The target was a bacterial replication initiation protein.

Target sequence: MHNAALELFNERLPHKPYFSDDLHFGVRIAGKERAILAKYIQFNQPHAMFWLGFDVDRAGSAIDWSDRNAPAPTLTITNPENGHAHLLYALENSIRTAPDGKIKPLRYAASVETALRKTSEAAAGYSGLICKHPNHHHWKIAVWQPKLYTLDWLAD

Starting minibinder sequence: GSREIRTTRTTREFRMQVRDPDSGRLVNVVVINTRTRVTVGDGEEDEEVTIRVIIDYPPMFERLFTLALEALQEAPDDVDRFFAIFAAKARQ

The predicted pose of the binder on its target:
Amino acid sequence: MHNAALELFNERLPHKPYFSDDLHFGVRIAGKERAILAKYIQFNQPHAMFWLGFDVDRAGSAIDWSDRNAPAPTLTITNPENGHAHLLYALENSIRTAPDGKIKPLRYAASVETALRKTSEAAAGYSGLICKHPNHHHWKIAVWQPKLYTLDWLAD
Amino acid sequence: GSREIRTTRTTREFRMQVRDPDSGRLVNVVVINTRTRVTVGDGEEDEEVTIRVIIDYPPMFERLFTLALEALQEAPDDVDRFFAIFAAKARQ
């Protein structure tokens, strides 16, 4: 089945994403072929942020954002057993996170993340570094917004 | 020959105590960095890294694991620097 958001997610993966089937047993860095089979995967590249990610630990997390007037996530990845979800927002333009990158775009991205986390009542302790792997059969996925976001759009 | 496969595995451990600000409890933390190097023939190399966090107080796992991921991202190829970054973050 073709899904543009899932294809985009795969296209944006790091060359050697870290991944895990159980975080208590650790994360691995190996070939992408192994990573795409895992339950959890690194979703942003080391030097470029292509996604904003949030962790919502409530029943019904995949649709809760609409009741809170948050922008529609590009996709949600939900644990079918408890309804907890990761919400991913695809950015149209990546934000350079390398040490030689510009600080002003990073600060703006951080302010947008903070506002979205508050609006979504997402977990404050979530790092945004590893997510539920949307292509893994263990999770239930939904695609809500097929268009890519700018930070200005998300700030609105 | 050129199709020979060689595997080398190196495991490093770092141990520390971290005070949980909510409970006041001293939490024992072990961070394990395992690097497996696979060499094929004369020049093809692939490296696998595994990072594991083991603690004796489950409520702090998610926080400490997150710090290990941040340290890995900042120092993916330097184990000494990885442990130093983790330790600095964990003491904040």

All structures and outcomes here were predicted computationally rather than measured, and real binding may differ.

## Variant 1: Phe61

With binder phenylalanine 61 changed to tyrosine, the predicted interface was likely worse than that of the starting design, which remained the incumbent. Phe61, on the binder's helix, had rested against target Leu23 and His24, whereas the tyrosine variant could not be placed reliably. The added hydroxyl may have been costly to bury, but there were no contacts to check that against.

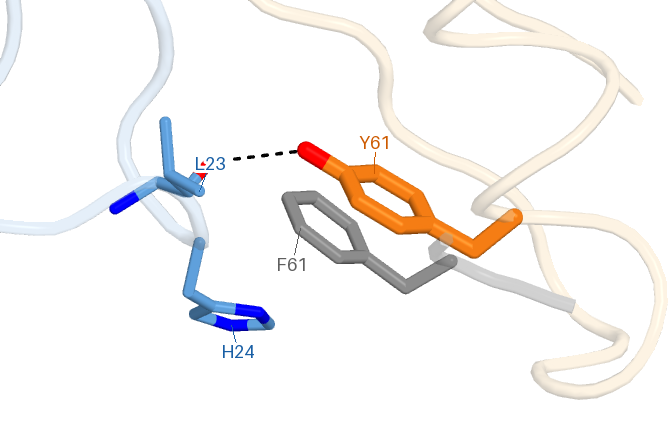
Phenylalanine 61 to tyrosine, with the old side chain in gray, the new one in orange, and target Leu23 and His24 in blue. Dashes in these pictures mark polar contacts in a single prediction; the text follows the consensus of the predictions, so the two can differ.

## Variant 2: Val49

The valine 49 to isoleucine mutant looked like a wash in the prediction, so valine stayed. Both residues, on the binder's third strand, made a backbone hydrogen bond with target Ile29 and packed against it, so the extra carbon found no new partner. Elsewhere, target Tyr18 traded a hydrogen bond from binder Gln73 for packing with binder Leu72.

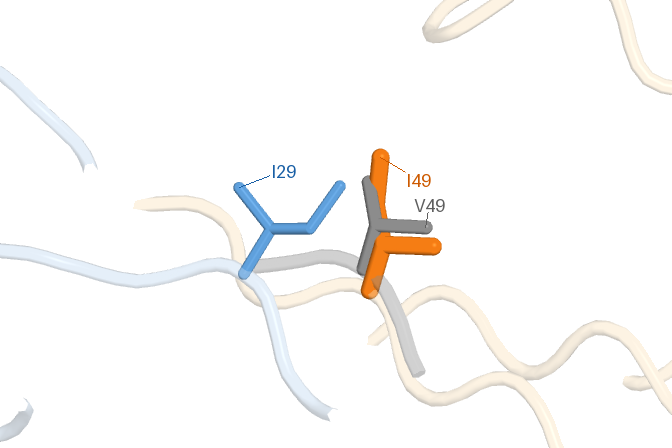
Valine 49 to isoleucine, beside target Ile29.

## Variant 3: Phe65

Our model suggested that phenylalanine 65 to leucine enhanced recognition of the target, and this variant became the incumbent. The smaller helix residue still touched target Leu23 and Val27. Binder Leu72 now reached target Tyr18, and binder Gln73 gained hydrogen bonds to target Gln42 and, through backbone, Tyr18. In exchange, binder Ile51 lost its packing with target Val27, as did binder Leu69 with target Leu129 and Ile130. Leucine perhaps let the helix settle more comfortably toward Tyr18.

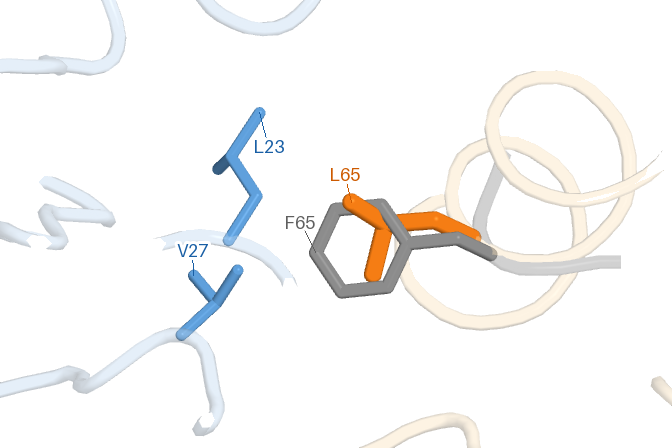
Phenylalanine 65 to leucine, with target Leu23 and Val27.

## Variant 4: Arg52

For arginine 52 to serine, the computed interface was likely poorer than the incumbent's, and arginine was kept. From the third strand, Arg52 had lain along target Phe25 and Gly26 and hydrogen-bonded to the backbone of target His24. Serine bonded to the Phe25 backbone instead but lost the packing, which suggested that arginine's length mattered here.

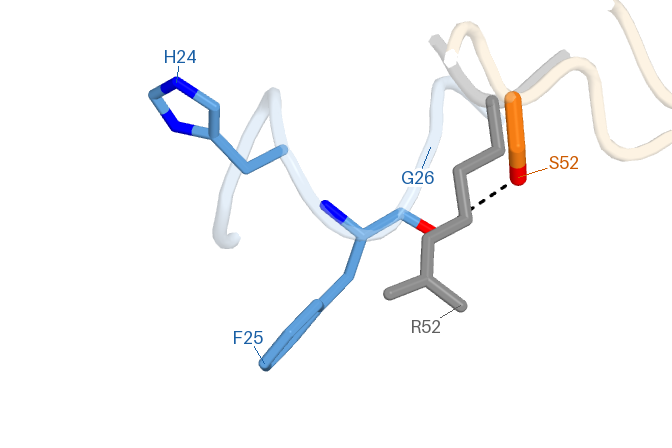
Arginine 52 to serine, near target His24, Phe25 and Gly26.

## Variant 5: Leu65

Honestly, the leucine 65 to tyrosine mutant looked like a large step backward in the modelling, and it was dropped. Leucine had fitted against target Leu23 and Val27, but with tyrosine no trustworthy binding arrangement emerged. A bulky ring with a polar tip presumably suited this hydrophobic patch badly.

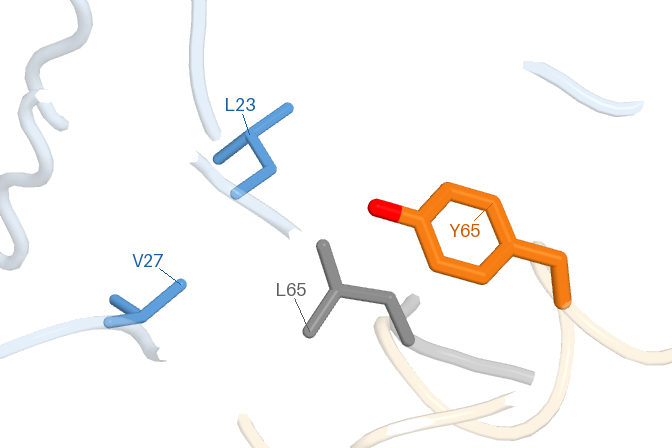
Leucine 65 to tyrosine, laid onto the earlier design's pose beside target Leu23 and Val27.

## Variant 6: Thr50

The model indicated that threonine 50 to isoleucine improved recognition, and the substitution was carried forward. Both residues contacted target Gly26 and Arg28 from the third strand, and the only other change was a lost backbone hydrogen bond between binder Glu47 and target Lys16. The contacts therefore did not explain the gain. Isoleucine, still branched and strand-friendly, may have better covered the aliphatic stem of Arg28.

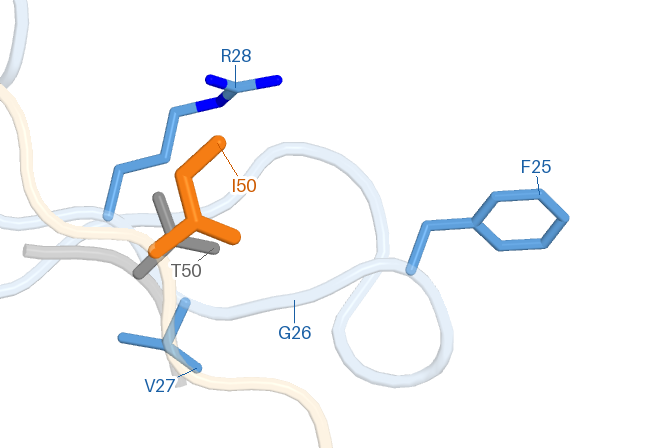
Threonine 50 to isoleucine, alongside target Phe25, Gly26, Val27 and Arg28.

## Variant 7: Val49

With valine 49 to isoleucine made next to the new Ile50, the predicted interface was likely equal to the incumbent's. Backbone pairing and packing with target Ile29 were unchanged, and valine remained.

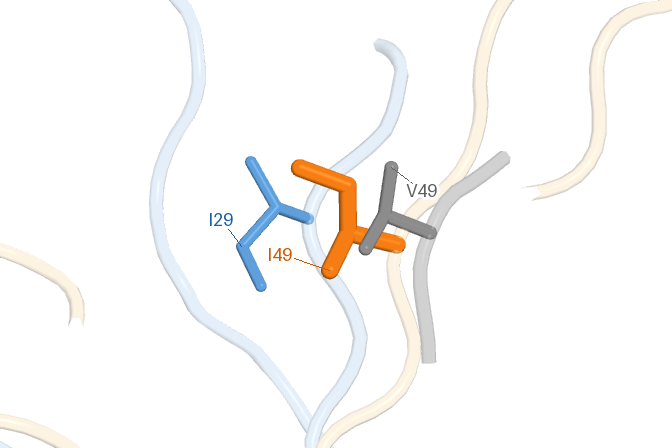
Valine 49 to isoleucine, with target Ile29.

## Variant 8: Glu47

The glutamate 47 to phenylalanine mutant was computed to be roughly a draw and was not adopted. Either side chain at this strand position only grazed target Ile29 and Ala30, probably too lightly for the swap of a charge for a ring to matter.

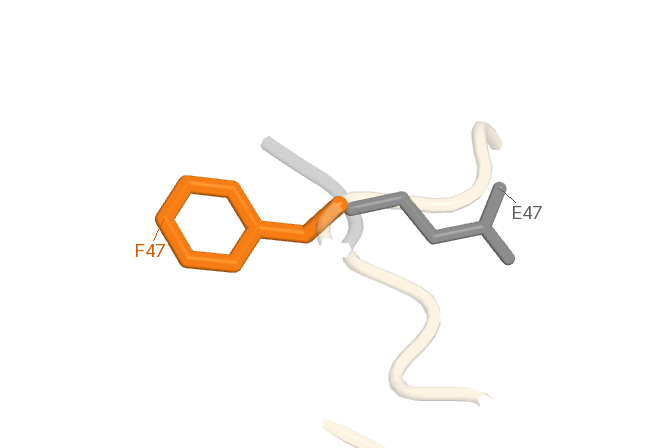
Glutamate 47 to phenylalanine, with no target residue close enough to draw.

## Variant 9: Ile51

Our model suggested that isoleucine 51 to glutamate severely hindered recognition, so the incumbent stood. Binder Ile51 had paired backbone to backbone with target Val27, and the variant had no dependable docked position. Glutamate could in principle make the same bond, so the likelier trouble was a charge pushed into hydrophobic surroundings, perhaps with a less stable strand.

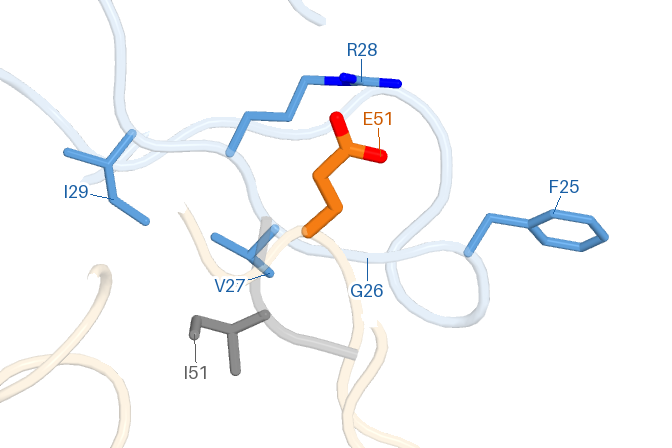
Isoleucine 51 to glutamate, superimposed on the earlier design's pose along target Phe25 through Ile29.

## Variant 10: Leu72

For leucine 72 to histidine, the modelled interface was likely better than that of the incumbent, which it replaced. Like leucine, histidine reached from the helix to target Tyr18 and Ile29. The new contacts lay elsewhere: binder Asp46 formed a salt bridge with target Arg34, binder Ile51 met target Ile29, and binder Leu69 made a backbone hydrogen bond to target Tyr18. The flat ring may have helped seat helix and strand together.

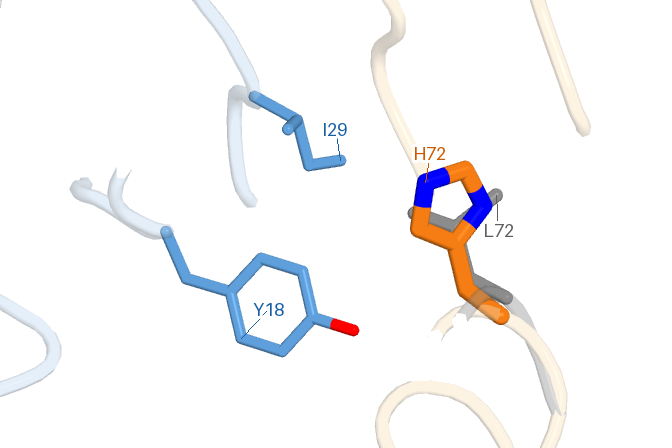
Leucine 72 to histidine, with target Tyr18 and Ile29.

## Variant 11: Gln73

The glutamine 73 to valine mutant looked like a step backward in the prediction and was set aside. Valine preserved this helix position's packing and backbone hydrogen bond with target Tyr18, but could not hydrogen-bond to target Gln42. The salt bridge from binder Asp46 to target Arg34 also disappeared. Short, and less suited to a helix, valine apparently offered nothing in return.

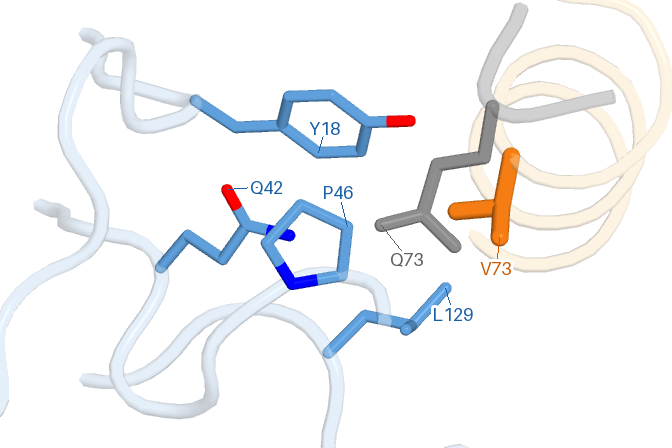
Glutamine 73 to valine, among target Tyr18, Gln42, Pro46 and Leu129.

## Variant 12: Gln73

According to the model, glutamine 73 to methionine left recognition about the same, and glutamine stayed. As with valine, the contacts with target Tyr18 survived while the bond to target Gln42 and the binder's Asp46 salt bridge were lost. Methionine, however, extended to target Pro46 and Leu129, and that hydrophobic contact plausibly made up the difference.

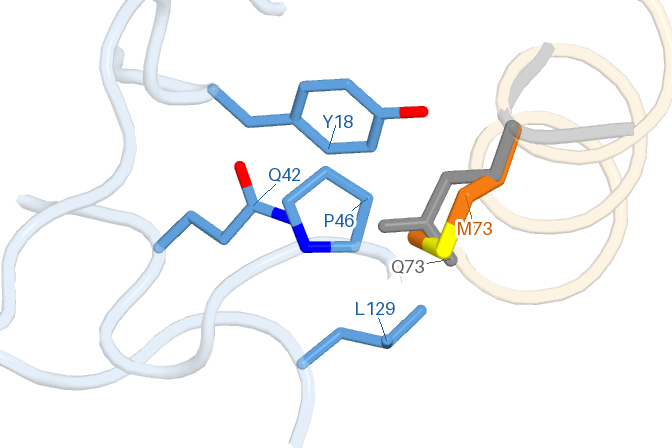
Glutamine 73 to methionine, among target Tyr18, Gln42, Pro46 and Leu129.

## Variant 13: Phe61

With phenylalanine 61 changed to valine, the computed interface was likely worse than the incumbent's, so phenylalanine was retained. Valine touched target His24 but no longer Leu23. Binder Glu62 picked up contact with that leucine, and the binder's Asp46 salt bridge was lost. Taken with the tyrosine result, this pointed to a need for a large, wholly nonpolar side chain.

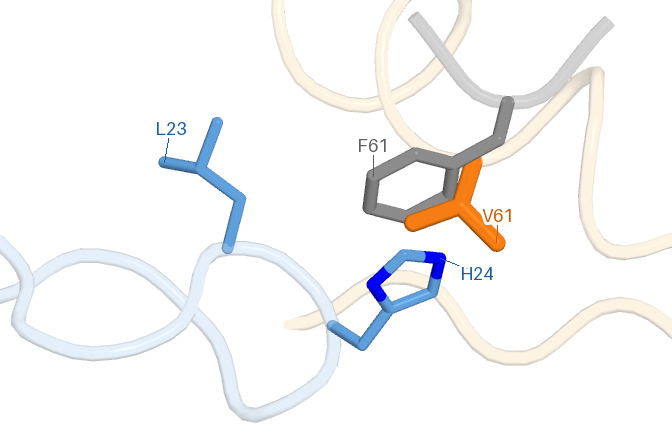
Phenylalanine 61 to valine, next to target Leu23 and His24.

## Variant 14: His72

Honestly, the histidine 72 to tyrosine mutant looked like a wash as modelled, and histidine stayed. Both rings lay against target Tyr18 and Ile29. Binder Gln73 gained a hydrogen bond to the backbone of target Pro46, while binder Ile51 lost touch with target Ile29. The site seemed to accept either flat ring.

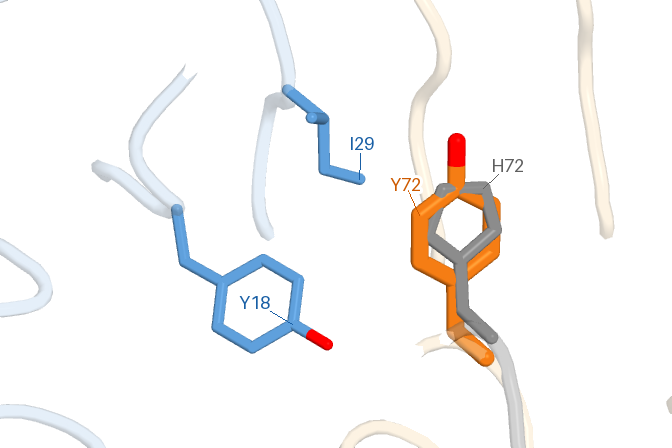
Histidine 72 to tyrosine, beside target Tyr18 and Ile29.

## Variant 15: Leu65

Our model suggested that leucine 65 to phenylalanine, a return to the starting residue, hindered recognition, and leucine was kept. Contacts with target Leu23 and Val27 persisted, though the binder's Asp46 salt bridge went. That bridge had also gone in the roughly neutral Met73 variant, so excess bulk at position 65 seemed the more consistent explanation.

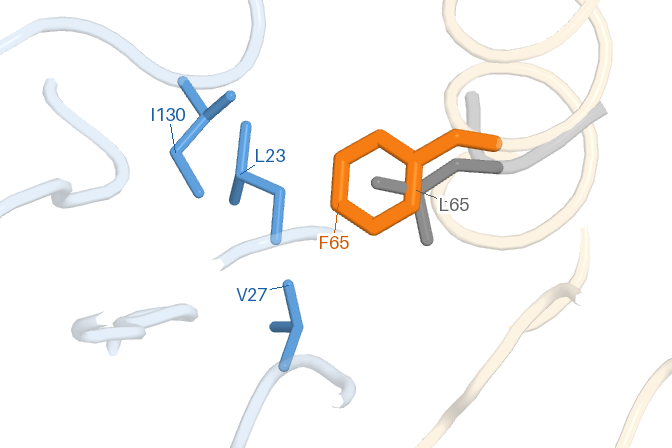
Leucine 65 to phenylalanine, with target Leu23, Val27 and Ile130.

## Variant 16: Asp77

For aspartate 77 to asparagine, the predicted interface was likely on a par with the incumbent's, and the substitution was not kept. Neither residue at this binder loop position made lasting contact with the target, so removing the charge presumably had little to affect.

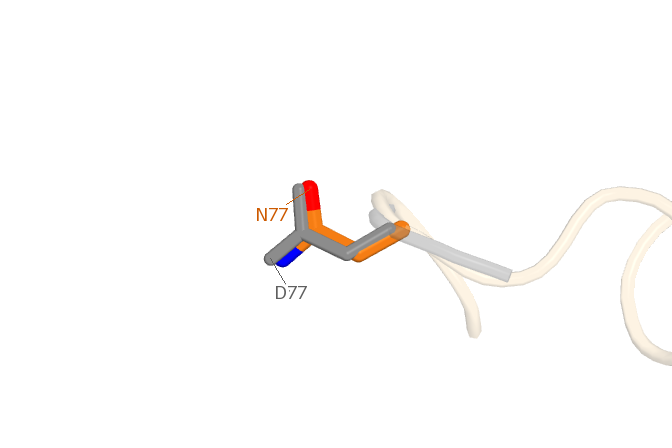
Aspartate 77 to asparagine, with no target residue near enough to show.

## Variant 17: Val49

The valine 49 to isoleucine mutant, now with His72 present, again looked neutral in the prediction, leaving the incumbent in place. Both residues held the same backbone bond and packing with target Ile29, so either seemed adequate.

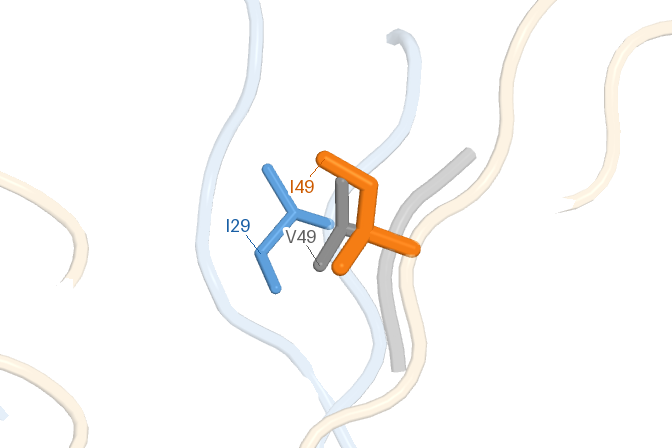
Valine 49 to isoleucine, next to target Ile29.

## The resulting design

The best design overall was variant 10, which combined phenylalanine 65 to leucine, threonine 50 to isoleucine and leucine 72 to histidine. It was predicted to be far better than the start, with a confidently modelled interface.

Final sequence: GSREIRTTRTTREFRMQVRDPDSGRLVNVVVINTRTRVTVGDGEEDEEVIIRVIIDYPPMFERLLTLALEAHQEAPDDVDRFFAIFAAKARQ

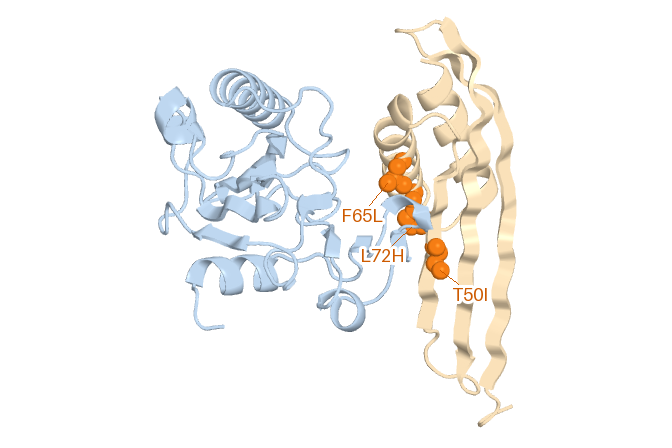
The whole final complex, with the target in pale blue, the binder in pale orange and the side chains that differ from the start as orange spheres.

## What this target wants

The predictions favored a binder strand paired through Val49 and Ile51 with the backbone of target Ile29 and Val27. Branched hydrophobic residues suited this stretch: valine or isoleucine at 49, and isoleucine at 50 and 51. A long arginine at 52 covered target Phe25 and Gly26. Binder Asp46 and Glu48 both formed salt bridges with target Arg34, and Glu48 also with target Arg28, though neither acid was varied.

On the helix, the predictions preferred phenylalanine at 61 against target Leu23 and His24, the smaller leucine at 65 against target Leu23 and Val27, and histidine or tyrosine at 72 against target Tyr18 and Ile29. Position 73 appeared to need reach, whether glutamine's to target Gln42 or methionine's to target Pro46 and Leu129. Binder Leu69 lay against target Tyr18, Val27 and Ile130 but went untested.

The substitutions most to avoid, by these predictions, were glutamate at 51 and tyrosine at 65, followed by phenylalanine at 65, tyrosine at 61, and short side chains at 52, 61 or 73.